The target is a transcriptional regulator.

Target sequence: MSKYEKSCLIRGDGGRAIRGILDRIGDKWSLLIVATLDDSPLRFSQLQTRVTGISQRMLTRTLRNLERDGLVSRTAYAEVPPRVEYELTATGRTLIGPAVTLAEWAVDYNPEIEEHQAAYDARPDRPGRRVTPRDGAL

Starting minibinder sequence: MEELLDLLEKYVKRLKKIIKKGDYDYEELFAIAYEGIDELEKLPAKSEDEQLIKDYVYSQVYESESYEPVVKVLEKVIKEMRKRLKAQ

Computed backbone of the complex, before any changes:
Amino acid sequence: MSKYEKSCLIRGDGGRAIRGILDRIGDKWSLLIVATLDDSPLRFSQLQTRVTGISQRMLTRTLRNLERDGLVSRTAYAEVPPRVEYELTATGRTLIGPAVTLAEWAVDYNPEIEEHQAAYDARPDRPGRRVTPRDGAL
Amino acid sequence: MEELLDLLEKYVKRLKKIIKKGDYDYEELFAIAYEGIDELEKLPAKSEDEQLIKDYVYSQVYESESYEPVVKVLEKVIKEMRKRLKAQ
């Protein structure tokens, strides 16, 4: 019996599971937030500082989704004002390996990707390129 | 601190008014909350307590079940922080 027959990764049930996972962690920020929480619980502002470029709205949404999925827990301490901290659950920690692997790939290849993007964007004949009139002097 | 508490009180009063009607539209509550978040983002935190307040508010955005618990917490915060300001 082949590994494909046992795993069903590509067919039916396997495909549905893969899409389900991608819905949960396939957004721009979920795995990065999981990786950022590896060392310790963090407050909202600490997360936002460490995850460069994320907006408050997106961080809130992502944390809510991770909490809903049981990957992150949120604790509001009985203080005034309340101190709110986020940390990985046991299940959330299982994503550290995959998240770190993806992050390492991104770091290694982002310069090359940016180089290709710049070359593509410089093409006058690419689909969707808007041509801005220069002077209009004719 | 006073500027932050005034901002919070403004939006808490608006939310309470809607919640008190008892037959409210969640879209109306969301619009008020989003407006409050936009203004809060423009107000830099000047202390750890201000940052904790902002962190709490941000963590509650998109709470789909009820804003009433959030409003109660914020009322307690406003009352306590104003008391501390008077005591210097």

Every structure and binding outcome described here is computed, and none has been measured.

Could I53Y/D55T/Y58W boost binding to the target? In binder helix 3, I53 rests on target P81, D55 meets F44 and hydrogen-bonds to S45, and Y58 contacts F44, Q56 and T60.

Prediction: No, it likely reduces binding sharply. The variant has no reliable bound arrangement. Larger rings may crowd the interface, or threonine may fail to replace aspartate's hydrogen bonds. The starting design remains the parent.

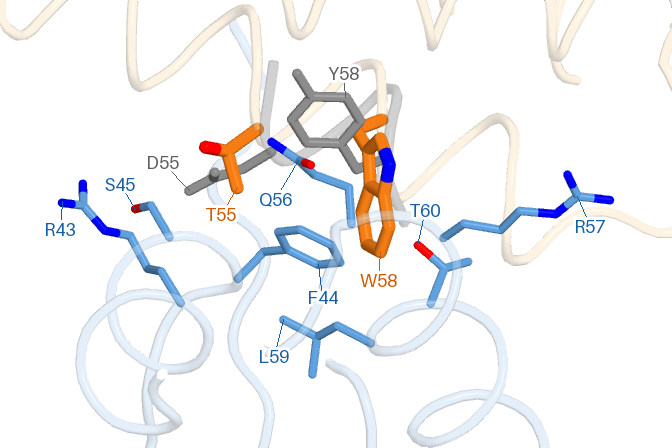
D55T/Y58W laid onto the parent's pose near target F44, S45 and Q56, with old side chains gray, new ones orange and target residues blue. Dashes in these pictures mark polar contacts in a single prediction; a bond that most other predictions lack is treated as absent in the text.

How would binding shift if the binder took on D49R/L52F? Both helix 3 residues touch target P81, and L52 also lies against R43 and R83.

Prediction: It would likely weaken greatly, so the parent stays. No convincing complex emerges. An added positive charge may be unwelcome near the target's arginines, and phenylalanine may not fit the leucine's space.

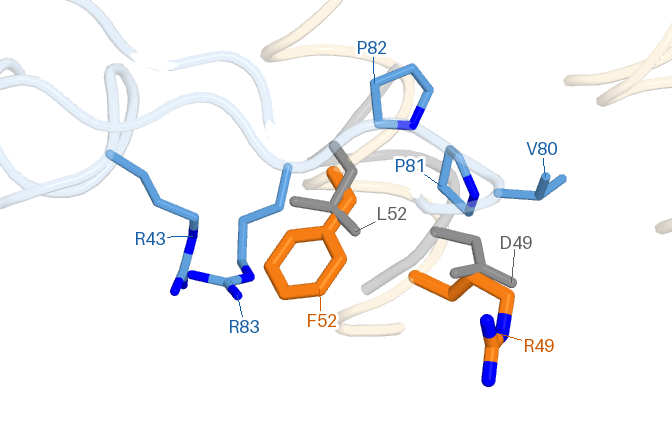
D49R/L52F beside target R43, P81 and R83.

In which direction does Y62A/K76Y push binding? Binder loop residue Y62 lies against target R57 and T60, with a backbone hydrogen bond to R64. K76, in binder helix 4, grazes target V80.

Prediction: Upward, and this variant becomes the parent. A62 sits against target R64, and Y76 covers V80. Binder Y34 and I37 now reach target R57 and Q56 respectively, while binder S59 loses a hydrogen bond to R74. Removing the bulky loop ring may let helix 2 settle closer, though neither mutation is tested alone.

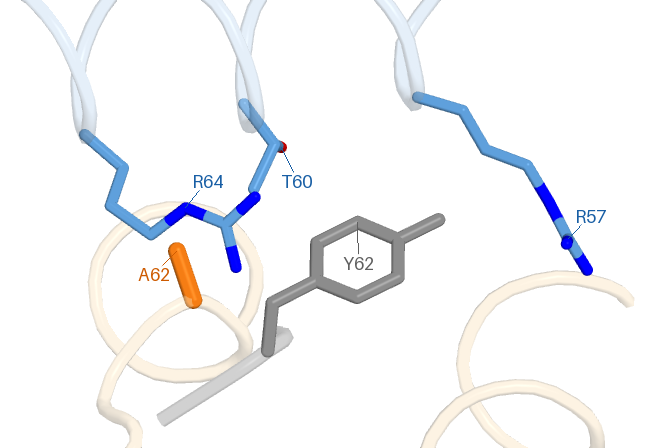
Y62A with target R57, T60 and R64.

Is I37A/E63Y affinity-enhancing, affinity-reducing or neutral? I37, in binder helix 2, contacts target Q56. Binder loop residue E63 forms a salt bridge with target R74 but also sits near the target's negatively charged E67.

Prediction: Affinity-enhancing, and both mutations carry forward. Y63 lies against target R64, E67 and R74 and hydrogen-bonds to E67, while A37 only brushes Q56. Replacing charge repulsion with broad packing plausibly outweighs the lost salt bridge, although A37 may contribute too.

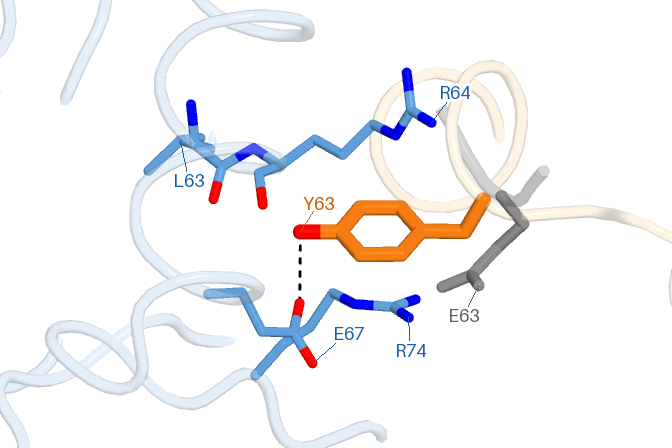
E63Y among target R64, E67 and R74.

In what direction, if any, would A37H/D49F/R84I move binding? Binder A37 skims target Q56, D49 rests on P81, and R84, in helix 4, hydrogen-bonds to the backbone of target V80.

Prediction: Steeply downward, and the parent is kept. H37 hydrogen-bonds to target Q56 and F49 still meets P81, but I84 makes no lasting contact, and binder M81 lets go of V80 and P81. An isoleucine side chain cannot donate a hydrogen bond, which may loosen helix 4 from this target loop.

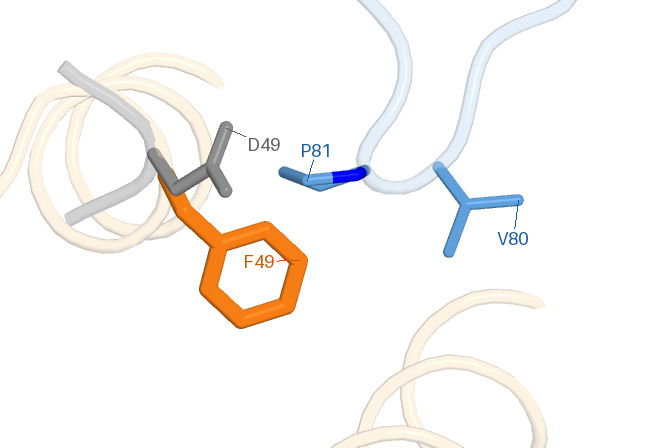
D49F next to target V80 and P81.

Could L52Y/V73F strengthen the binder's hold? L52 nestles among target R43, P81 and R83, while V73, in binder helix 4, only just reaches target P82.

Prediction: No, it likely weakens binding greatly, and the variant is dropped. Y52 keeps the same neighbours, and F73 meets target A78 and P82. Binder V77 shifts from target P81 to V80 and P82, and binder E80 loses V80. The larger rings may displace helix 4, so added contacts need not mean a better fit.

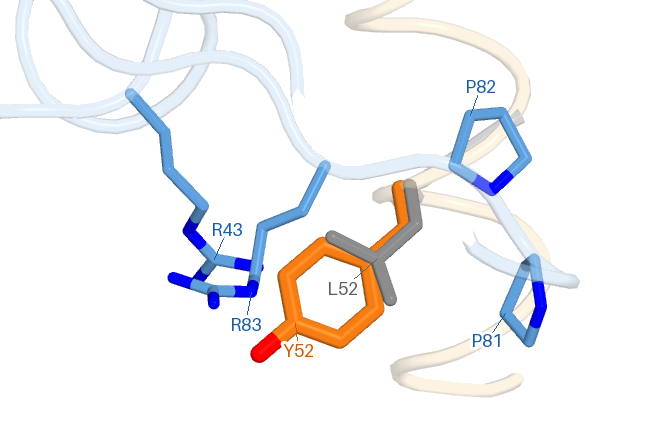
L52Y with target R43, P81 and R83.

How would binding shift with A62K/Y76W/V77Q? Binder A62 touches target R64, while Y76 and V77 rest on target V80 and P81 respectively.

Prediction: It would likely weaken substantially, leaving the parent in place. K62 and W76 keep their partners, and Q77 contacts target V80 through P82 and hydrogen-bonds to the E79 backbone. Binder M81 loses target P81, and Y63 loses its bond to E67. Lysine beside an arginine, or polar glutamine against a nonpolar loop, could be responsible.

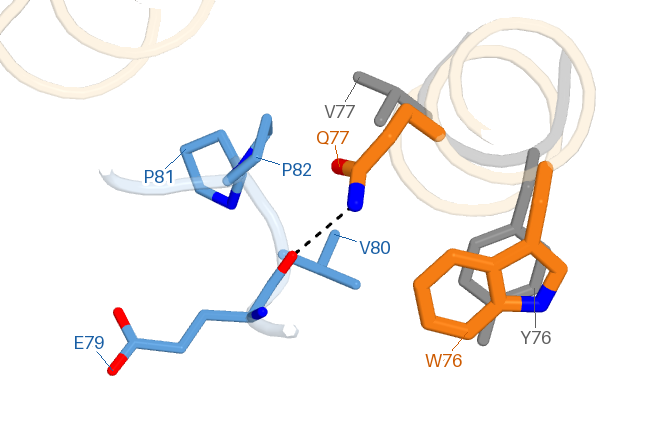
Y76W/V77Q along target E79, V80, P81 and P82.

In which direction does Y26D/S66E push binding? Neither Y26, in binder helix 2, nor S66, in a binder loop, has a consistent partner on the target.

Prediction: Nowhere; it stays about level, and the parent is retained. D26 makes no lasting contact, while E66 forms a salt bridge with target R74. That pairing may only just repay the cost of drawing charged groups away from water.

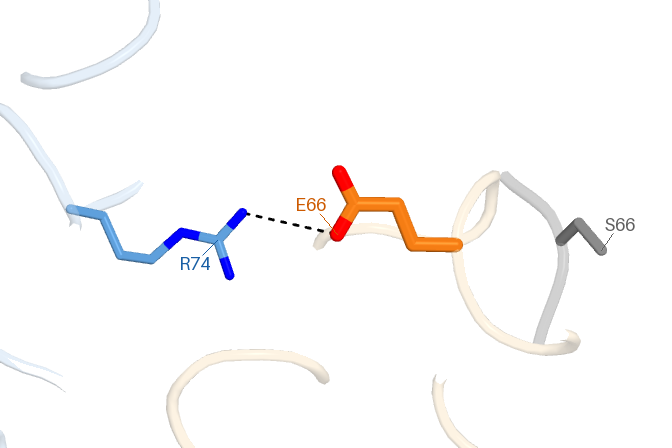
S66E and target R74.

Does E41D/S59L count as affinity-enhancing, affinity-reducing or neutral? E41, in binder helix 2, hydrogen-bonds to target Q48 and touches Q56. S59, in helix 3, meets target V84 and has a backbone hydrogen bond to R74.

Prediction: Strongly affinity-reducing, so neither mutation is kept. The binder cannot be placed with confidence. Leucine may be too large for the serine's site, although the shorter reach of D41 could also matter.

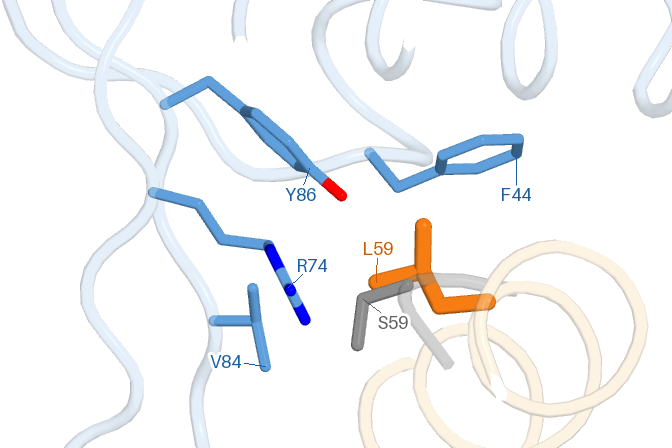
S59L near target F44, R74, V84 and Y86.

In what direction, if any, would Y56F/Y76F/R84H move binding? Y56, in binder helix 3, lies on target P82. Binder Y76 covers target V80, whose backbone accepts a hydrogen bond from binder R84.

Prediction: Far downward, and the parent stands. With no trustworthy complex, contacts cannot explain the result. Histidine may fall short of the backbone that arginine reaches, echoing the variant containing R84I, but the missing tyrosine hydroxyls are also suspects.

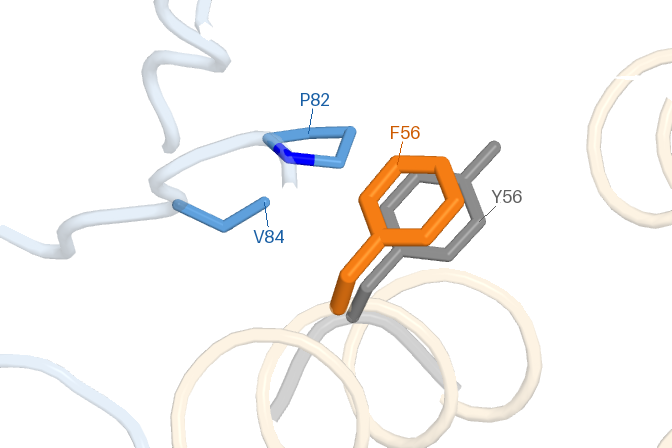
Y56F beside target P82 and V84.

Could Q51M/E80A boost binding? Q51, in binder helix 3, contacts target S45, and E80, in helix 4, leans on target V80.

Prediction: No, binding likely stays level, and the parent is unchanged. M51 still meets target S45, while A80 hardly reaches V80. Binder Y63 loses its hydrogen bond to target E67, suggesting that neither this bond nor the replaced side chains are essential.

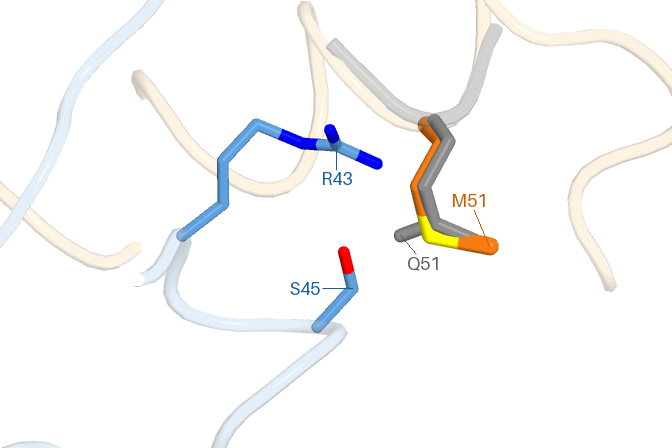
Q51M with target R43 and S45.

How would binding shift if the binder took on Y58R/Q60L? In helix 3, Y58 presses against target F44 and Q56, and Q60 lightly touches target R74.

Prediction: It would likely weaken severely, and the variant is set aside. No dependable binding arrangement appears. Y58R removes a ring from beside target F44 and brings positive charge to an arginine-rich surface, a plausible cost that cannot be separated from that of Q60L.

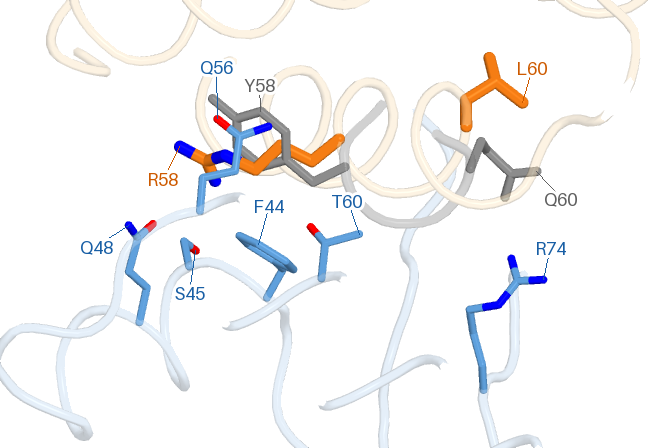
Y58R/Q60L near target F44, Q56 and R74.

In which direction does D38V/Y58N push binding? D38, in binder helix 2, hydrogen-bonds to target Q56 and forms a salt bridge with R57. Binder Y58 rests on target F44 and Q56.

Prediction: Downward, so the parent remains. V38 merely grazes target Q56, while N58 keeps F44 and hydrogen-bonds to Q56. Binder A37 gains a backbone bond to Q56, D55 reaches target R43, and Y63 loses its bond to E67. The new contacts probably fail to make up for the lost salt bridge and aromatic surface.

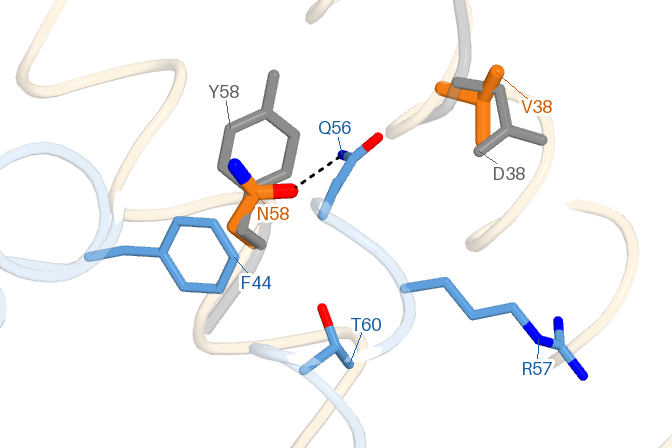
D38V/Y58N with target F44, Q56 and R57.

Is D38L/E41L affinity-enhancing, affinity-reducing or neutral? These helix 2 acids both contact target Q56, with D38 also pairing with target R57 and E41 hydrogen-bonding to Q48.

Prediction: Affinity-reducing by a wide margin, and the parent is kept. The variant finds no credible placement. Leucine side chains offer neither salt bridges nor hydrogen bonds, so they probably suit this polar patch poorly.

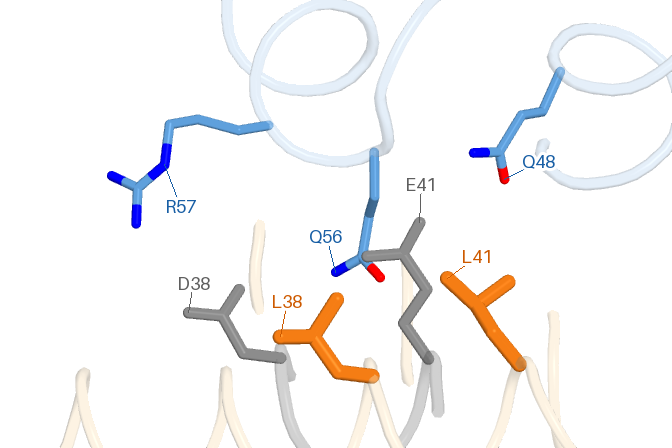
D38L/E41L beside target Q48, Q56 and R57.

In what direction, if any, would Y34E/E41N/Q60Y move binding? In binder helix 2, Y34 lies against target R57, and E41 contacts Q48 and Q56. Binder Q60 just skims target R74.

Prediction: Upward, making this variant the parent. E34 forms a salt bridge with target R57, Y60 spreads over R74, A76 and V84, and N41 only brushes Q56. Binder S59 trades target V84 for a hydrogen bond to Y86, and Y58 gains a backbone bond to T60. Binder A62 loses target R64, and Y63 its bond to E67. Charge pairing and wider aromatic packing may share the credit.

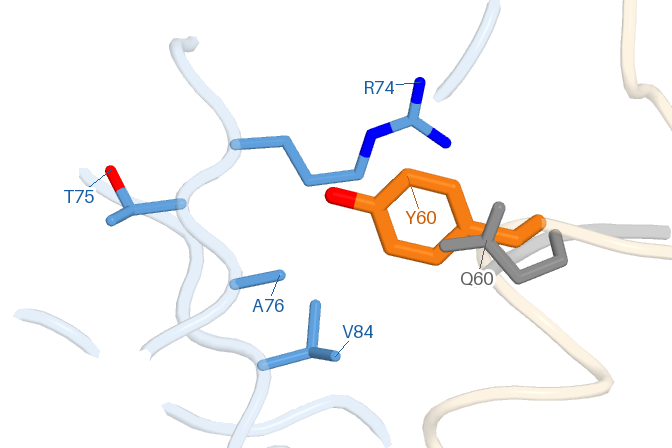
Q60Y with target R74, A76 and V84.

Could Y63F/Y76A improve binding? Binder Y63 now lies along target T60, R61 and R64, and Y76 covers target V80.

Prediction: No, binding likely stays about the same, and the parent carries on. F63 rests on target R64 and makes a backbone hydrogen bond to it, while A76 has no regular contact. The hydroxyl at binder position 63 and the ring at 76 seem dispensable, unless their effects cancel.

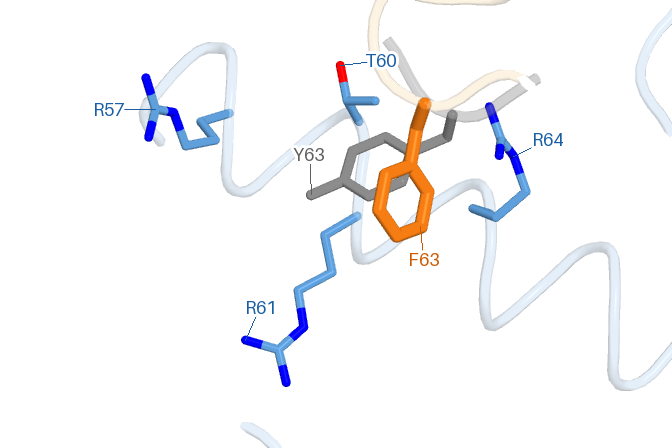
Y63F near target T60, R61 and R64.

How would binding shift with E34D/Y56F/S59D? Binder E34 pairs with target R57, Y56 rests on P82 and V84, and S59 hydrogen-bonds to target Y86 and, through its backbone, to R74.

Prediction: It would likely weaken greatly, and the variant is not adopted. D34 keeps its salt bridge, and D59 pairs with target R74, touches V84 and bonds to Y86. However, F56 loses target V84, and binder Y60 loses A76 and V84. Aspartate may disrupt the neighbouring rings' packing, though Y56F also appears in an earlier steep decline.

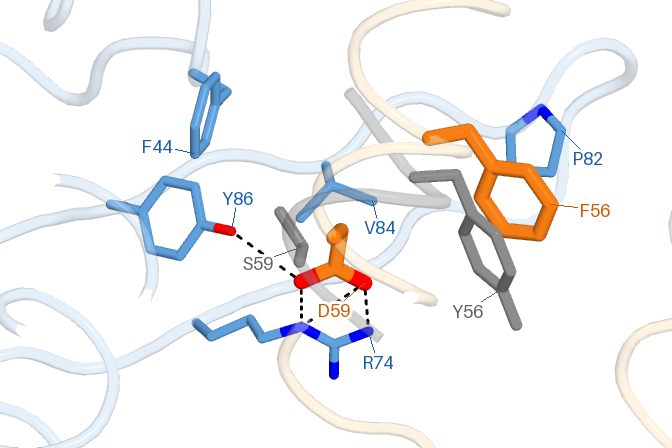
Y56F/S59D among target R74, P82, V84 and Y86.

The best design overall carries Y34E/I37A/E41N/Q60Y/Y62A/E63Y/K76Y. It is predicted to bind far better than the start, with a confidently modelled interface.

Final sequence: MEELLDLLEKYVKRLKKIIKKGDYDYEELFAIAEEGADELNKLPAKSEDEQLIKDYVYSYVAYSESYEPVVKVLEYVIKEMRKRLKAQ

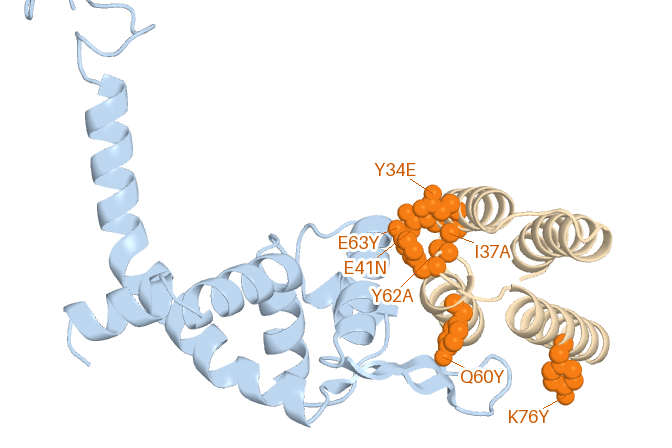
The final complex, with the target pale blue, the binder pale orange and side chains that differ from the start as orange spheres.

The predictions favor an interface carried by binder helix 3. Aliphatic L52 and I53 meet target P81, acidic E48 and D55 pair with R43, and D55 also hydrogen-bonds to S45. Tyrosines at binder positions 56, 58 and 60 cover target P82, F44 and V84, around a small serine at 59. On one flank, the models favor acids at binder positions 34 and 38 facing target R57, a small residue at 62 and an aromatic ring at 63. On the other, nonpolar binder V77 and M81 rest on the target's V80–P81 loop, while R84 bonds to its backbone. Binder positions 26, 51, 66, 76 and 80 appear more tolerant.

Because the mutations come in groups, these preferences are inferences. The predictions argue against extra bulk at binder positions 52, 53, 59 and 73, new positive charges near the target's arginines, nonpolar replacements for the helix 2 acids, and giving up Y58 or R84. They also suggest that a new hydrogen bond or salt bridge is a poor trade when it disturbs existing packing.